Replacements in a minibinder designed against a HepT-like domain-containing protein

The target was a HepT-like domain-containing protein from unclassified Caldilineaceae.

Target sequence: MSANEFEQEVHFGLENLTRVRSNVIHIISQDVDEIVRRSALTYECFGYYNAFEHLILRFIKFLRREKPTGPFSHREALQALDAMVTEYRVTMKPQTLRICLELMAFRHVATKIYGFLIDEAKLAVIVGRIVDSHDSIVSLVEDLLREVLQSNED

Starting binder sequence: MTLEEFEKFIDELIQEAKENVEMGMPLDDALADAFLVAGITYARNKEEIGISAEEFEKLFKERAKEILS

Modelled complex:
């Protein structure tokens, strides 16, 4: 994959992430039945995690690192992100790590309960963190992209 | 991040893990994920936090026992 193709894929991934956050904000403000709102927010929270994980996988692929597979793939993806951020000397805030953990846990719990029985308070916390942490996540990805492209154009 | 801020962060991670276990997440998975995030945060803030890796591991285990009991 060329650096130009990689850069385009990362920007597309960031657009997806931003669209999901916009959807979350839109759904919060809608005058709809609470069950409908809760179901839609759960779907968008899954979408946010999936979009973020796919961004991490794009970096792994471009850098020719070992792809996470198997039952611990989400944990391995986070470890790979940390390793790449460390290697390229990018700053990663503790709040970013916390949202990654919460999104991974949310995905795990929600897929195991069959249907949607997620506690309303837990969903509200996740939704709030996505809305508030999104800009920090985008900045992290953009900083990593910049450093990776600079180091690998040689 | 100061030691006090880090201790609060650890407590929040473990409390979230406890809630996830109550919702059906395996205890070992919930604690492993929390420890991973705490460990990454420790490593990045080690100088300001000011405790050794061994002291960090002891702190996490003690807080986990206390909160999960």
């Amino acid at each position: 994959m060329s650096a130009n193709e990689f850069e385009q894929e990362v920007h597309f991934g960031l657009e997806n992430l931003t669209r999901v956050r916009s959807n979350v904000i839109h759904i919060i403000s809608q005058d709809v039945d609470e069950i409908v709102r809760r179901s839609a927010l759960t779907y968008e929270c899954f979408g946010y995690y999936n979009a973020f994980e796919h961004l991490i996988l794009r970096f792994i692929k471009f850098l020719r690192r070992e792809k996470p597979t198997g039952p611990f793939s989400h944990r391995e993806a986070l470890q790979a992100l940390d390793a790449m951020v460390t290697e390229y000397r990018v700053t990663m805030k503790p709040q970013t790590l916390r949202i990654c953990l919460e999104l991974m846990a949310f995905r795990h719990v929600a897929t195991k309960i069959y249907g949607f029985l997620i506690d309303e308070a837990k969903l509200a916390v996740i939704v709030g963190r996505i809305v508030d942490s999104h800009d920090s996540i985008v900045s992290l990805v953009e900083d990593l992209l910049r450093e990776v492209l600079q180091s690998n154009e040689d | 991040m100061t030691l006090e801020e880090f201790e609060k962060f650890i407590d929040e991670l473990i409390q979230e893990a406890k809630e996830n276990v109550e919702m059906g997440m395996p205890l070992d998975d919930a604690l492993a994920d929390a420890f991973l995030v705490a460990g990454i945060t420790y490593a990045r803030n080690k100088e300001e936090i000011g405790i050794s890796a061994e002291e960090f591991e002891k702190l996490f285990k003690e807080r986990a026992k206390e909160i999960l009991s």

All structures and effects described here were computational predictions, and none was confirmed by experiment.

1. F9Y, E16I and M25R were made in the starting binder, the first parent. In helix 1, Phe9 had packed against target Pro94 and Arg98, while Glu16 paired with target Arg98 and Arg129 but lay near the like-charged Glu102. Loop residue Met25 had rested on target His108. The combination was predicted to be strongly beneficial and became the parent. Tyr9 hydrogen-bonded to the target's Pro94 backbone, Ile16 packed on its Leu101 and Glu102, and Arg25 stayed on its His108. The added bond and relief of charge repulsion may both have helped.

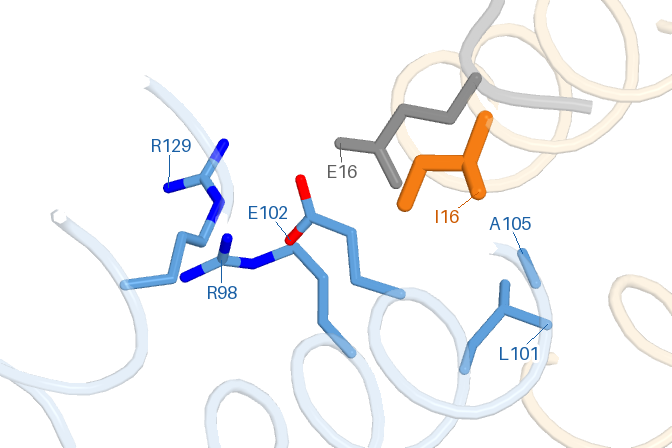
E16I near target Arg98, Leu101 and Glu102, with the old side chain gray, the new one orange and target residues blue. These views use one predicted model apiece and draw its polar contacts as dashes; the discussion ignores those that don't recur across predictions.

2. Y9H, D33N and R44Q altered Tyr9, bonded to target Pro94, and the helix 2 residues Asp33 and Arg44, which formed salt bridges with target Arg75 and Asp82, respectively. The predicted effect was strongly deleterious. No reliable binding arrangement emerged, perhaps because neutral amides could not sustain the charge pairs.

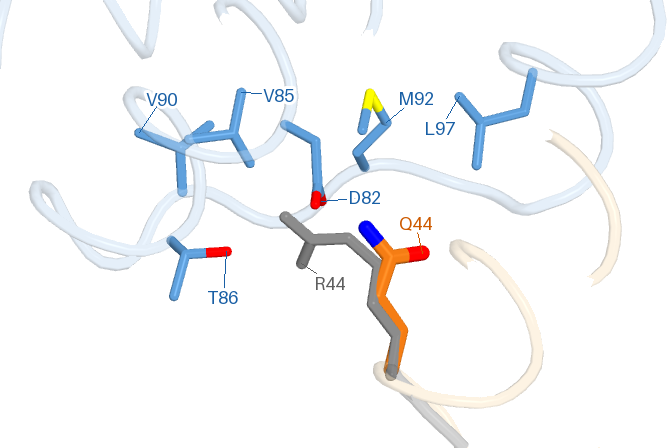
R44Q, superimposed on the parent's pose, near target Asp82, Thr86 and Met92.

3. Y9F, I16G and E19S changed helix 1 residues that had contacted target Pro94, Leu101 and Glu102, and Lys122, respectively. Together they were predicted to be highly deleterious. Phe9 still packed but lacked the hydrogen-bonding hydroxyl, Gly16 made no lasting contact, and Ser19 lost the salt bridge to target Lys122. Glycine may also have destabilized the helix.

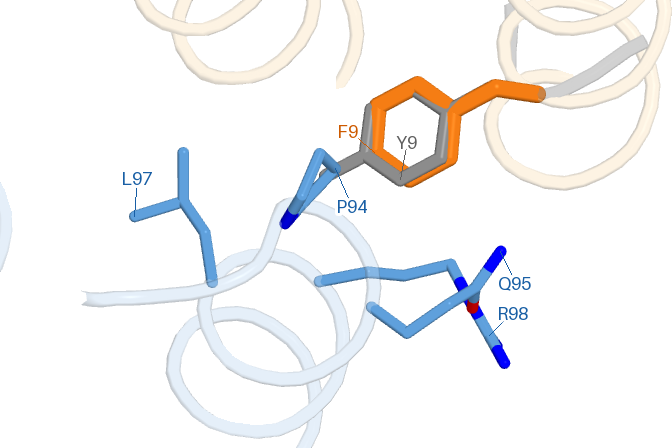
Y9F beside target Pro94, Gln95 and Arg98.

4. E12K, L13A, R25K and D29Y were combined. Glu12 and Asp29 had paired with target Arg98 and Arg75, Leu13 had packed on target Arg98 and Leu101, and Arg25 on target His108. A strongly deleterious effect was predicted, and the binder could not be placed with confidence. Removing acidic partners from both target arginines was a plausible cause.

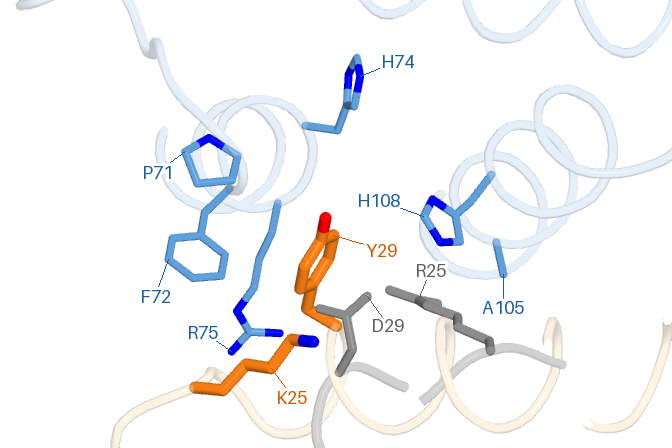
D29Y and R25K near target Phe72, Arg75 and His108.

5. Q15E and N20S lay in helix 1, where Gln15 had no persistent target contact and Asn20 hydrogen-bonded to the backbone of target Ala105. This mutant was predicted to be beneficial and was carried forward. Glu15 stayed clear of the target, Ser20 grazed its Ala105 and Val109, and binder Met23 gained packing on target Lys122. A smaller residue 20 may have eased the fit, although the contacts offered no clear explanation.

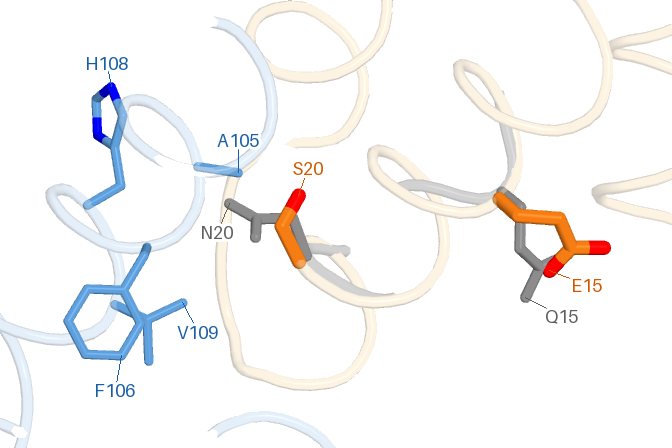
N20S and Q15E, shown with target Ala105 and Val109.

6. E19D, S20D and L36H replaced the partner of target Lys122, the serine near target Ala105, and a helix 2 leucine lying on target Arg75 and Gln79. The set was predicted to be strongly deleterious. Asp19 kept its salt bridge and His36 added hydrogen bonds, but binder Asp29 lost its bonds to target Arg75. That loss, or placing the charged Asp20 against target Ala105, may have outweighed the gains.

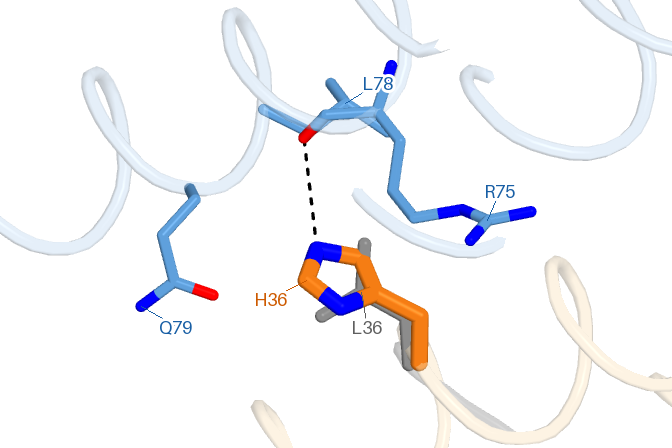
L36H beside target Arg75, Leu78 and Gln79.

7. E19K and D29V removed the acids paired with target Lys122 and Arg75, respectively. The prediction was again highly deleterious. Each new side chain only brushed its former partner, as might be expected of a like-charged lysine and an uncharged valine.

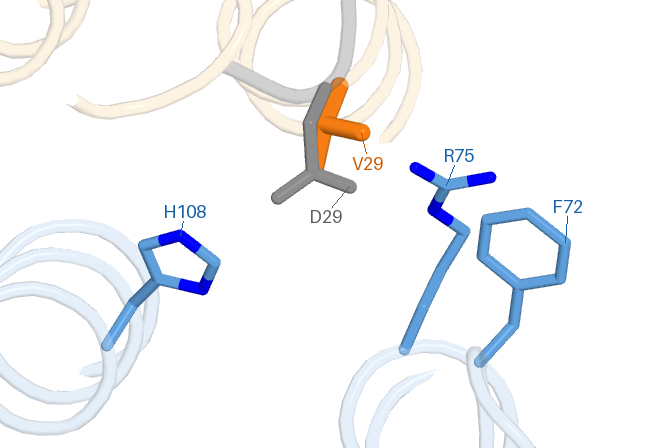
D29V near target Phe72, Arg75 and His108.

8. M23F and A34F introduced aromatic rings where Met23 had packed on target Val109, Ile118 and Lys122, and Ala34 had grazed target Leu101. The pair was predicted to be strongly deleterious. Phe23 contacted target Val109 and Ile113 instead, Phe34 gained nothing, and binder Ile16 lost target Leu101. The rigid rings may have disturbed the neighboring packing.

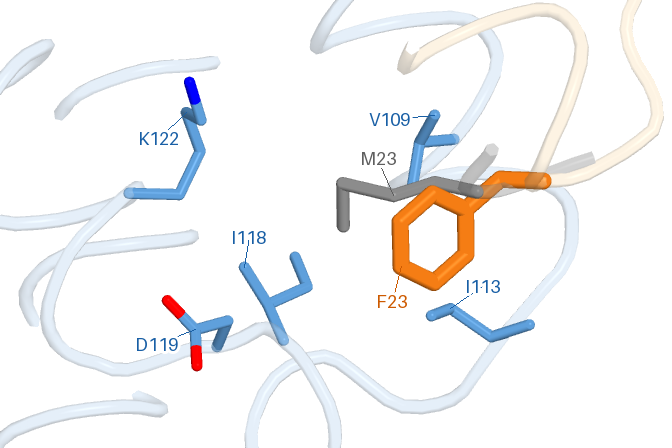
M23F among target Val109, Ile113, Ile118 and Lys122.

9. D29A and R44F changed Asp29, paired with target Arg75, and Arg44, bonded to target Asp82 and Thr86. These replacements were predicted to be severely deleterious, leaving no dependable model of the complex. Helix 2 had presumably lost a charged anchor toward each end.

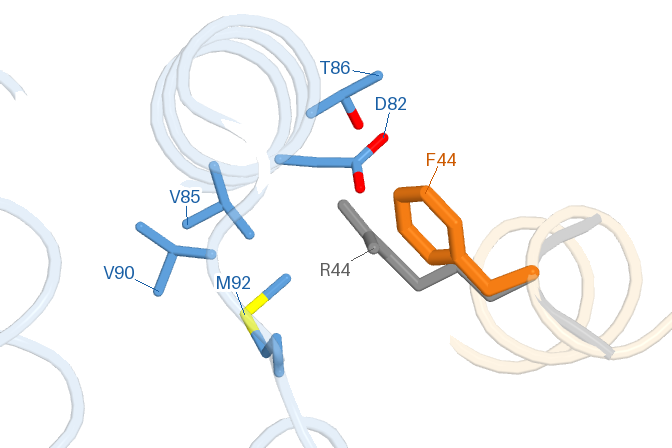
R44F, overlaid on the parent's pose, near target Asp82, Thr86 and Met92.

10. R25Q, D33I and N45M were made together. Arg25 had packed on and hydrogen-bonded to target His108, Asp33 had engaged target His74, Arg75 and Met104, and Asn45 had skimmed target Pro94. The mutant was predicted to be strongly deleterious. Gln25 remained on target His108 and Ile33 found nonpolar contacts, but target Arg75 lost its salt bridges to both binder residues 29 and 33, probably a costly exchange.

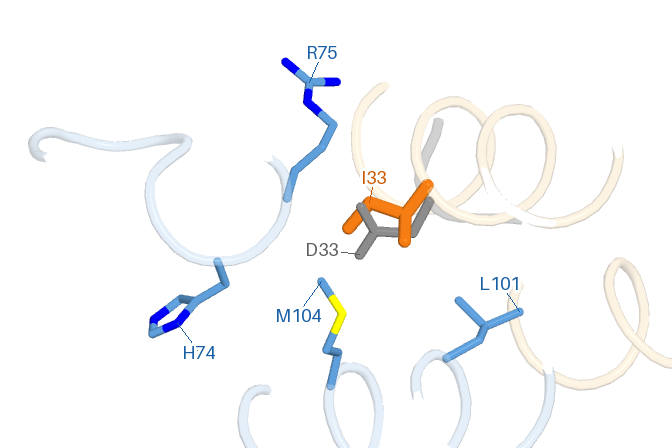
D33I among target His74, Arg75, Leu101 and Met104.

11. M1F and R25L affected the N-terminal methionine on target Pro94 and the loop arginine on target His108. Their predicted effect was highly deleterious. Both new residues kept the packing, but Leu25 could not form the side-chain hydrogen bond. The contacts otherwise did little to explain so large a change.

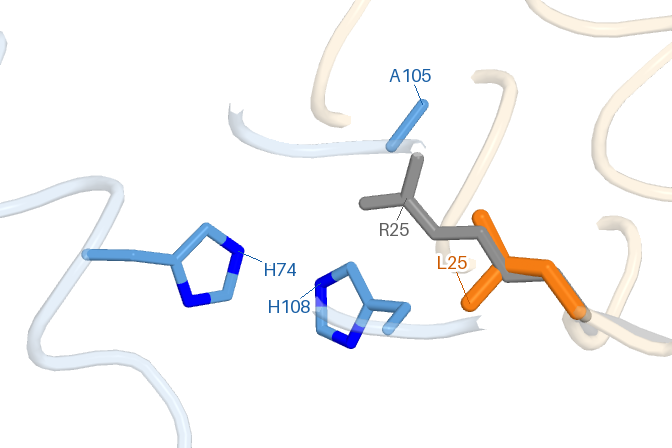
R25L near target His74, Ala105 and His108.

12. S20K, R25Y and A34N replaced residues lying against target Ala105 and Val109, His108, and Leu101, respectively. The outcome was predicted to be strongly deleterious, with the binder's placement uncertain. Larger side chains at all three sites may have crowded the target helix.

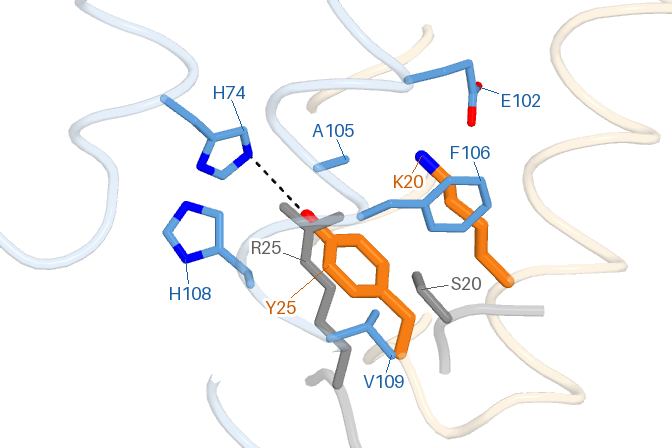
R25Y and S20K near target Ala105, His108 and Val109.

13. E19Q, R25K and D29W altered the partners of target Lys122, His108 and Arg75, respectively. Modelling indicated a strongly deleterious effect. Gln19 and Lys25 stayed in contact, whereas Trp29 packed on target Phe72. Aromatic packing apparently did not make up for the lost pairing with target Arg75.

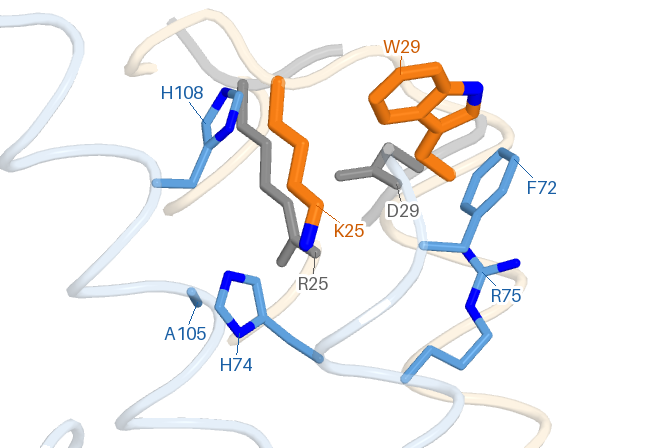
R25K and D29W near target Phe72, Arg75 and His108.

14. M1S, L13Y, I16S and S20F were combined. Met1 had touched target Pro94, Leu13 and Ile16 had both covered target Arg98 and Leu101, and Ser20 had grazed target Ala105 and Val109. This mutant was predicted to be deleterious. Phe20 packed broadly, reaching target Phe106 and Ile126, and Tyr13 took over the bond to target Pro94 from binder Tyr9. However, Ser1 lost contact and Ser16 left target Leu101, losses that may have offset the new packing.

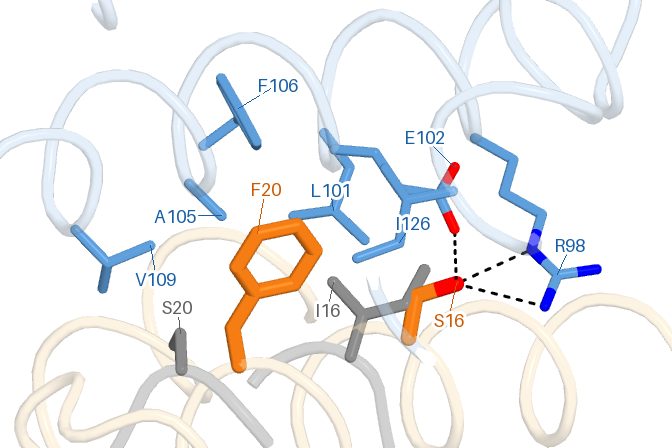
I16S and S20F near target Arg98, Leu101, Glu102 and Phe106.

15. E19S, V21I, T41V and E62K spanned all three helices. Glu19 had paired with target Lys122 and Thr41 had packed on target Pro94, while Val21 and Glu62 made no lasting target contact. The set was predicted to be beneficial and became the parent. Binder Glu22 took over the salt bridge, and binder Arg44 shifted its hydrogen bonding to the target's Met92 backbone while still pairing with Asp82. Nonpolar Val41 may have suited the proline ring better than threonine. The result also suggested that E19S was not the main liability in mutant 3.

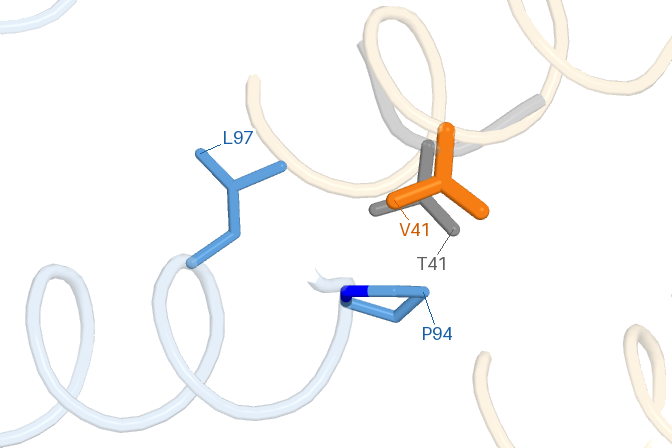
T41V beside target Pro94 and Leu97.

16. S20L, R25L, P26Q and R44W changed Ser20 near target Ala105, Arg25 on target His108, the noncontacting loop residue Pro26, and Arg44, paired with target Asp82. A highly deleterious effect was predicted. Trp44 packed widely from target Met92 to Leu97 and hydrogen-bonded to Asp82, but supplied no countercharge. The leucines, which kept their predecessors' main contacts, may also have contributed.

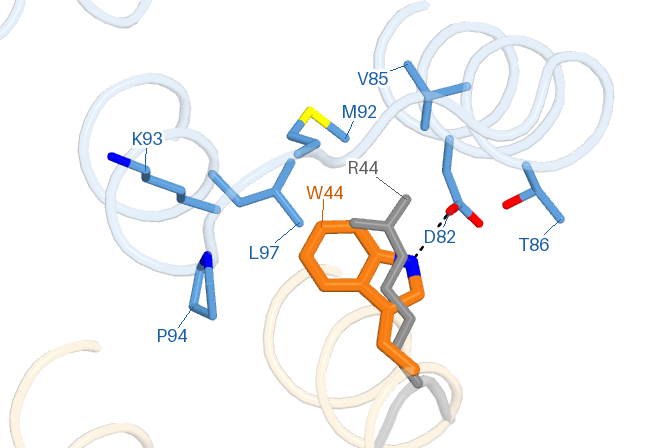
R44W among target Asp82, Met92, Pro94 and Leu97.

17. I10V, P26S and L27E lay in helix 1, the loop and helix 2, at sites without steady target contact. They were predicted to be neutral, and the parent was retained. The new residues also stayed off the target, which probably explained the tolerance.

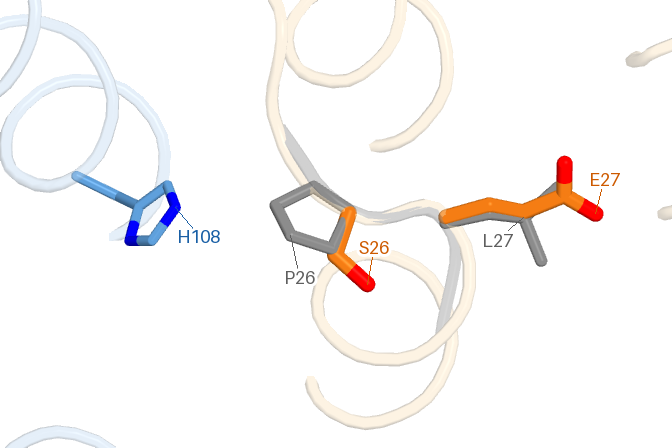
P26S and L27E, shown with target His108.

18. R25Y, D33S, A34N and V37L were introduced together. Arg25 had lain on target His108, Asp33 had paired with target Arg75, Ala34 had grazed target Leu101, and Val37 had packed on target Leu97 and Leu101. The mutant was predicted to be strongly deleterious and yielded no trustworthy pose. Loss of the salt bridge and added bulk were both possible causes.

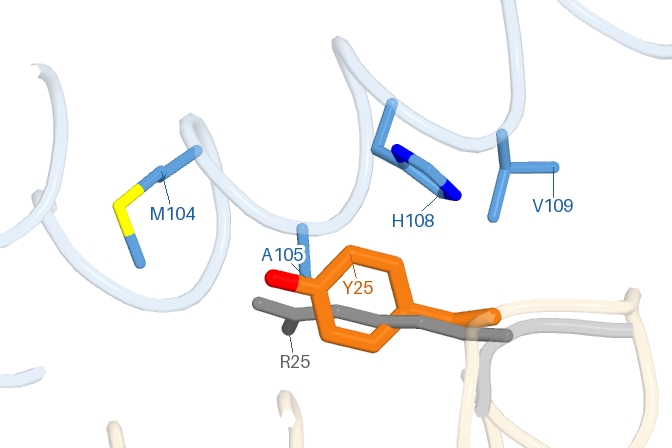
R25Y near target Met104, Ala105 and His108.

19. E12D, S19T and V37A changed the acid paired with target Arg98, the serine near target Lys122, and the valine on target Leu97 and Leu101. Although conservative, the replacements were predicted to be highly deleterious. Asp12 kept its salt bridge and Thr19 packed on target Lys122, but Ala37 no longer reached target Leu101, suggesting an underfilled hydrophobic patch.

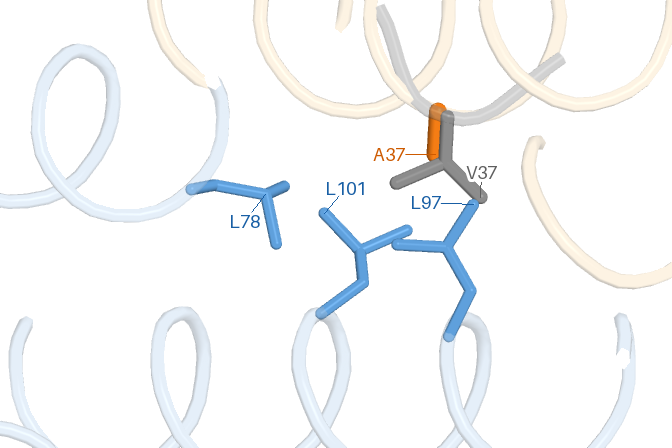
V37A near target Leu78, Leu97 and Leu101.

The best design was mutant 15, which accumulated the replacements of mutants 1, 5 and 15. It was predicted to be a large improvement over the start, with a confidently modelled interface.

Final binder sequence: MTLEEFEKYIDELIEIAKSSIEMGRPLDDALADAFLVAGIVYARNKEEIGISAEEFEKLFKKRAKEILS

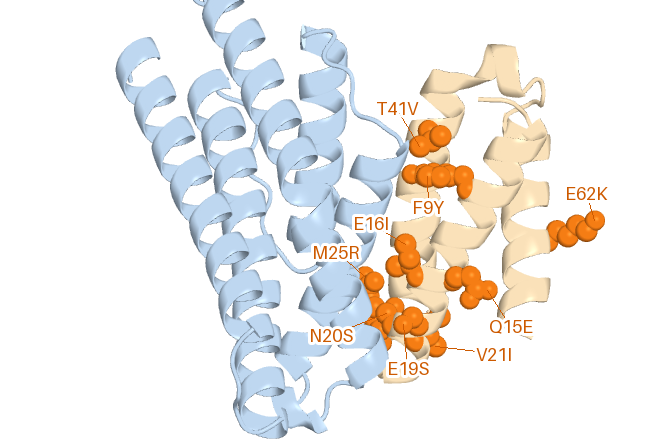
The final complex, with the target pale blue, the binder pale orange and side chains differing from the start as orange spheres.

Because every mutant carried several replacements, preferences at single positions remained inferences. The predictions favored a nonpolar center, with binder Leu13, Ile16, Val37 and Ile40 covering target Leu97, Leu101 and the stalk of Arg98. Beside it, binder Tyr9 hydrogen-bonded to the backbone of target Pro94 and binder Val41 packed on its ring. Around this center they favored complementary charges: binder Asp29 and Asp33 at target Arg75, Glu12 at target Arg98, Glu19 or Glu22 at target Lys122, and Arg44 at target Asp82. They also favored binder Arg25 on target His108, a flexible Met23 on target Val109 and a small residue 20 facing target Ala105. The changes they disfavored, always in combination with others, were removing the charge at binder position 29, 33 or 44, replacing Arg25, shrinking residue 16 or 37, and adding bulk at 20, 23 or 34, even when new contacts formed.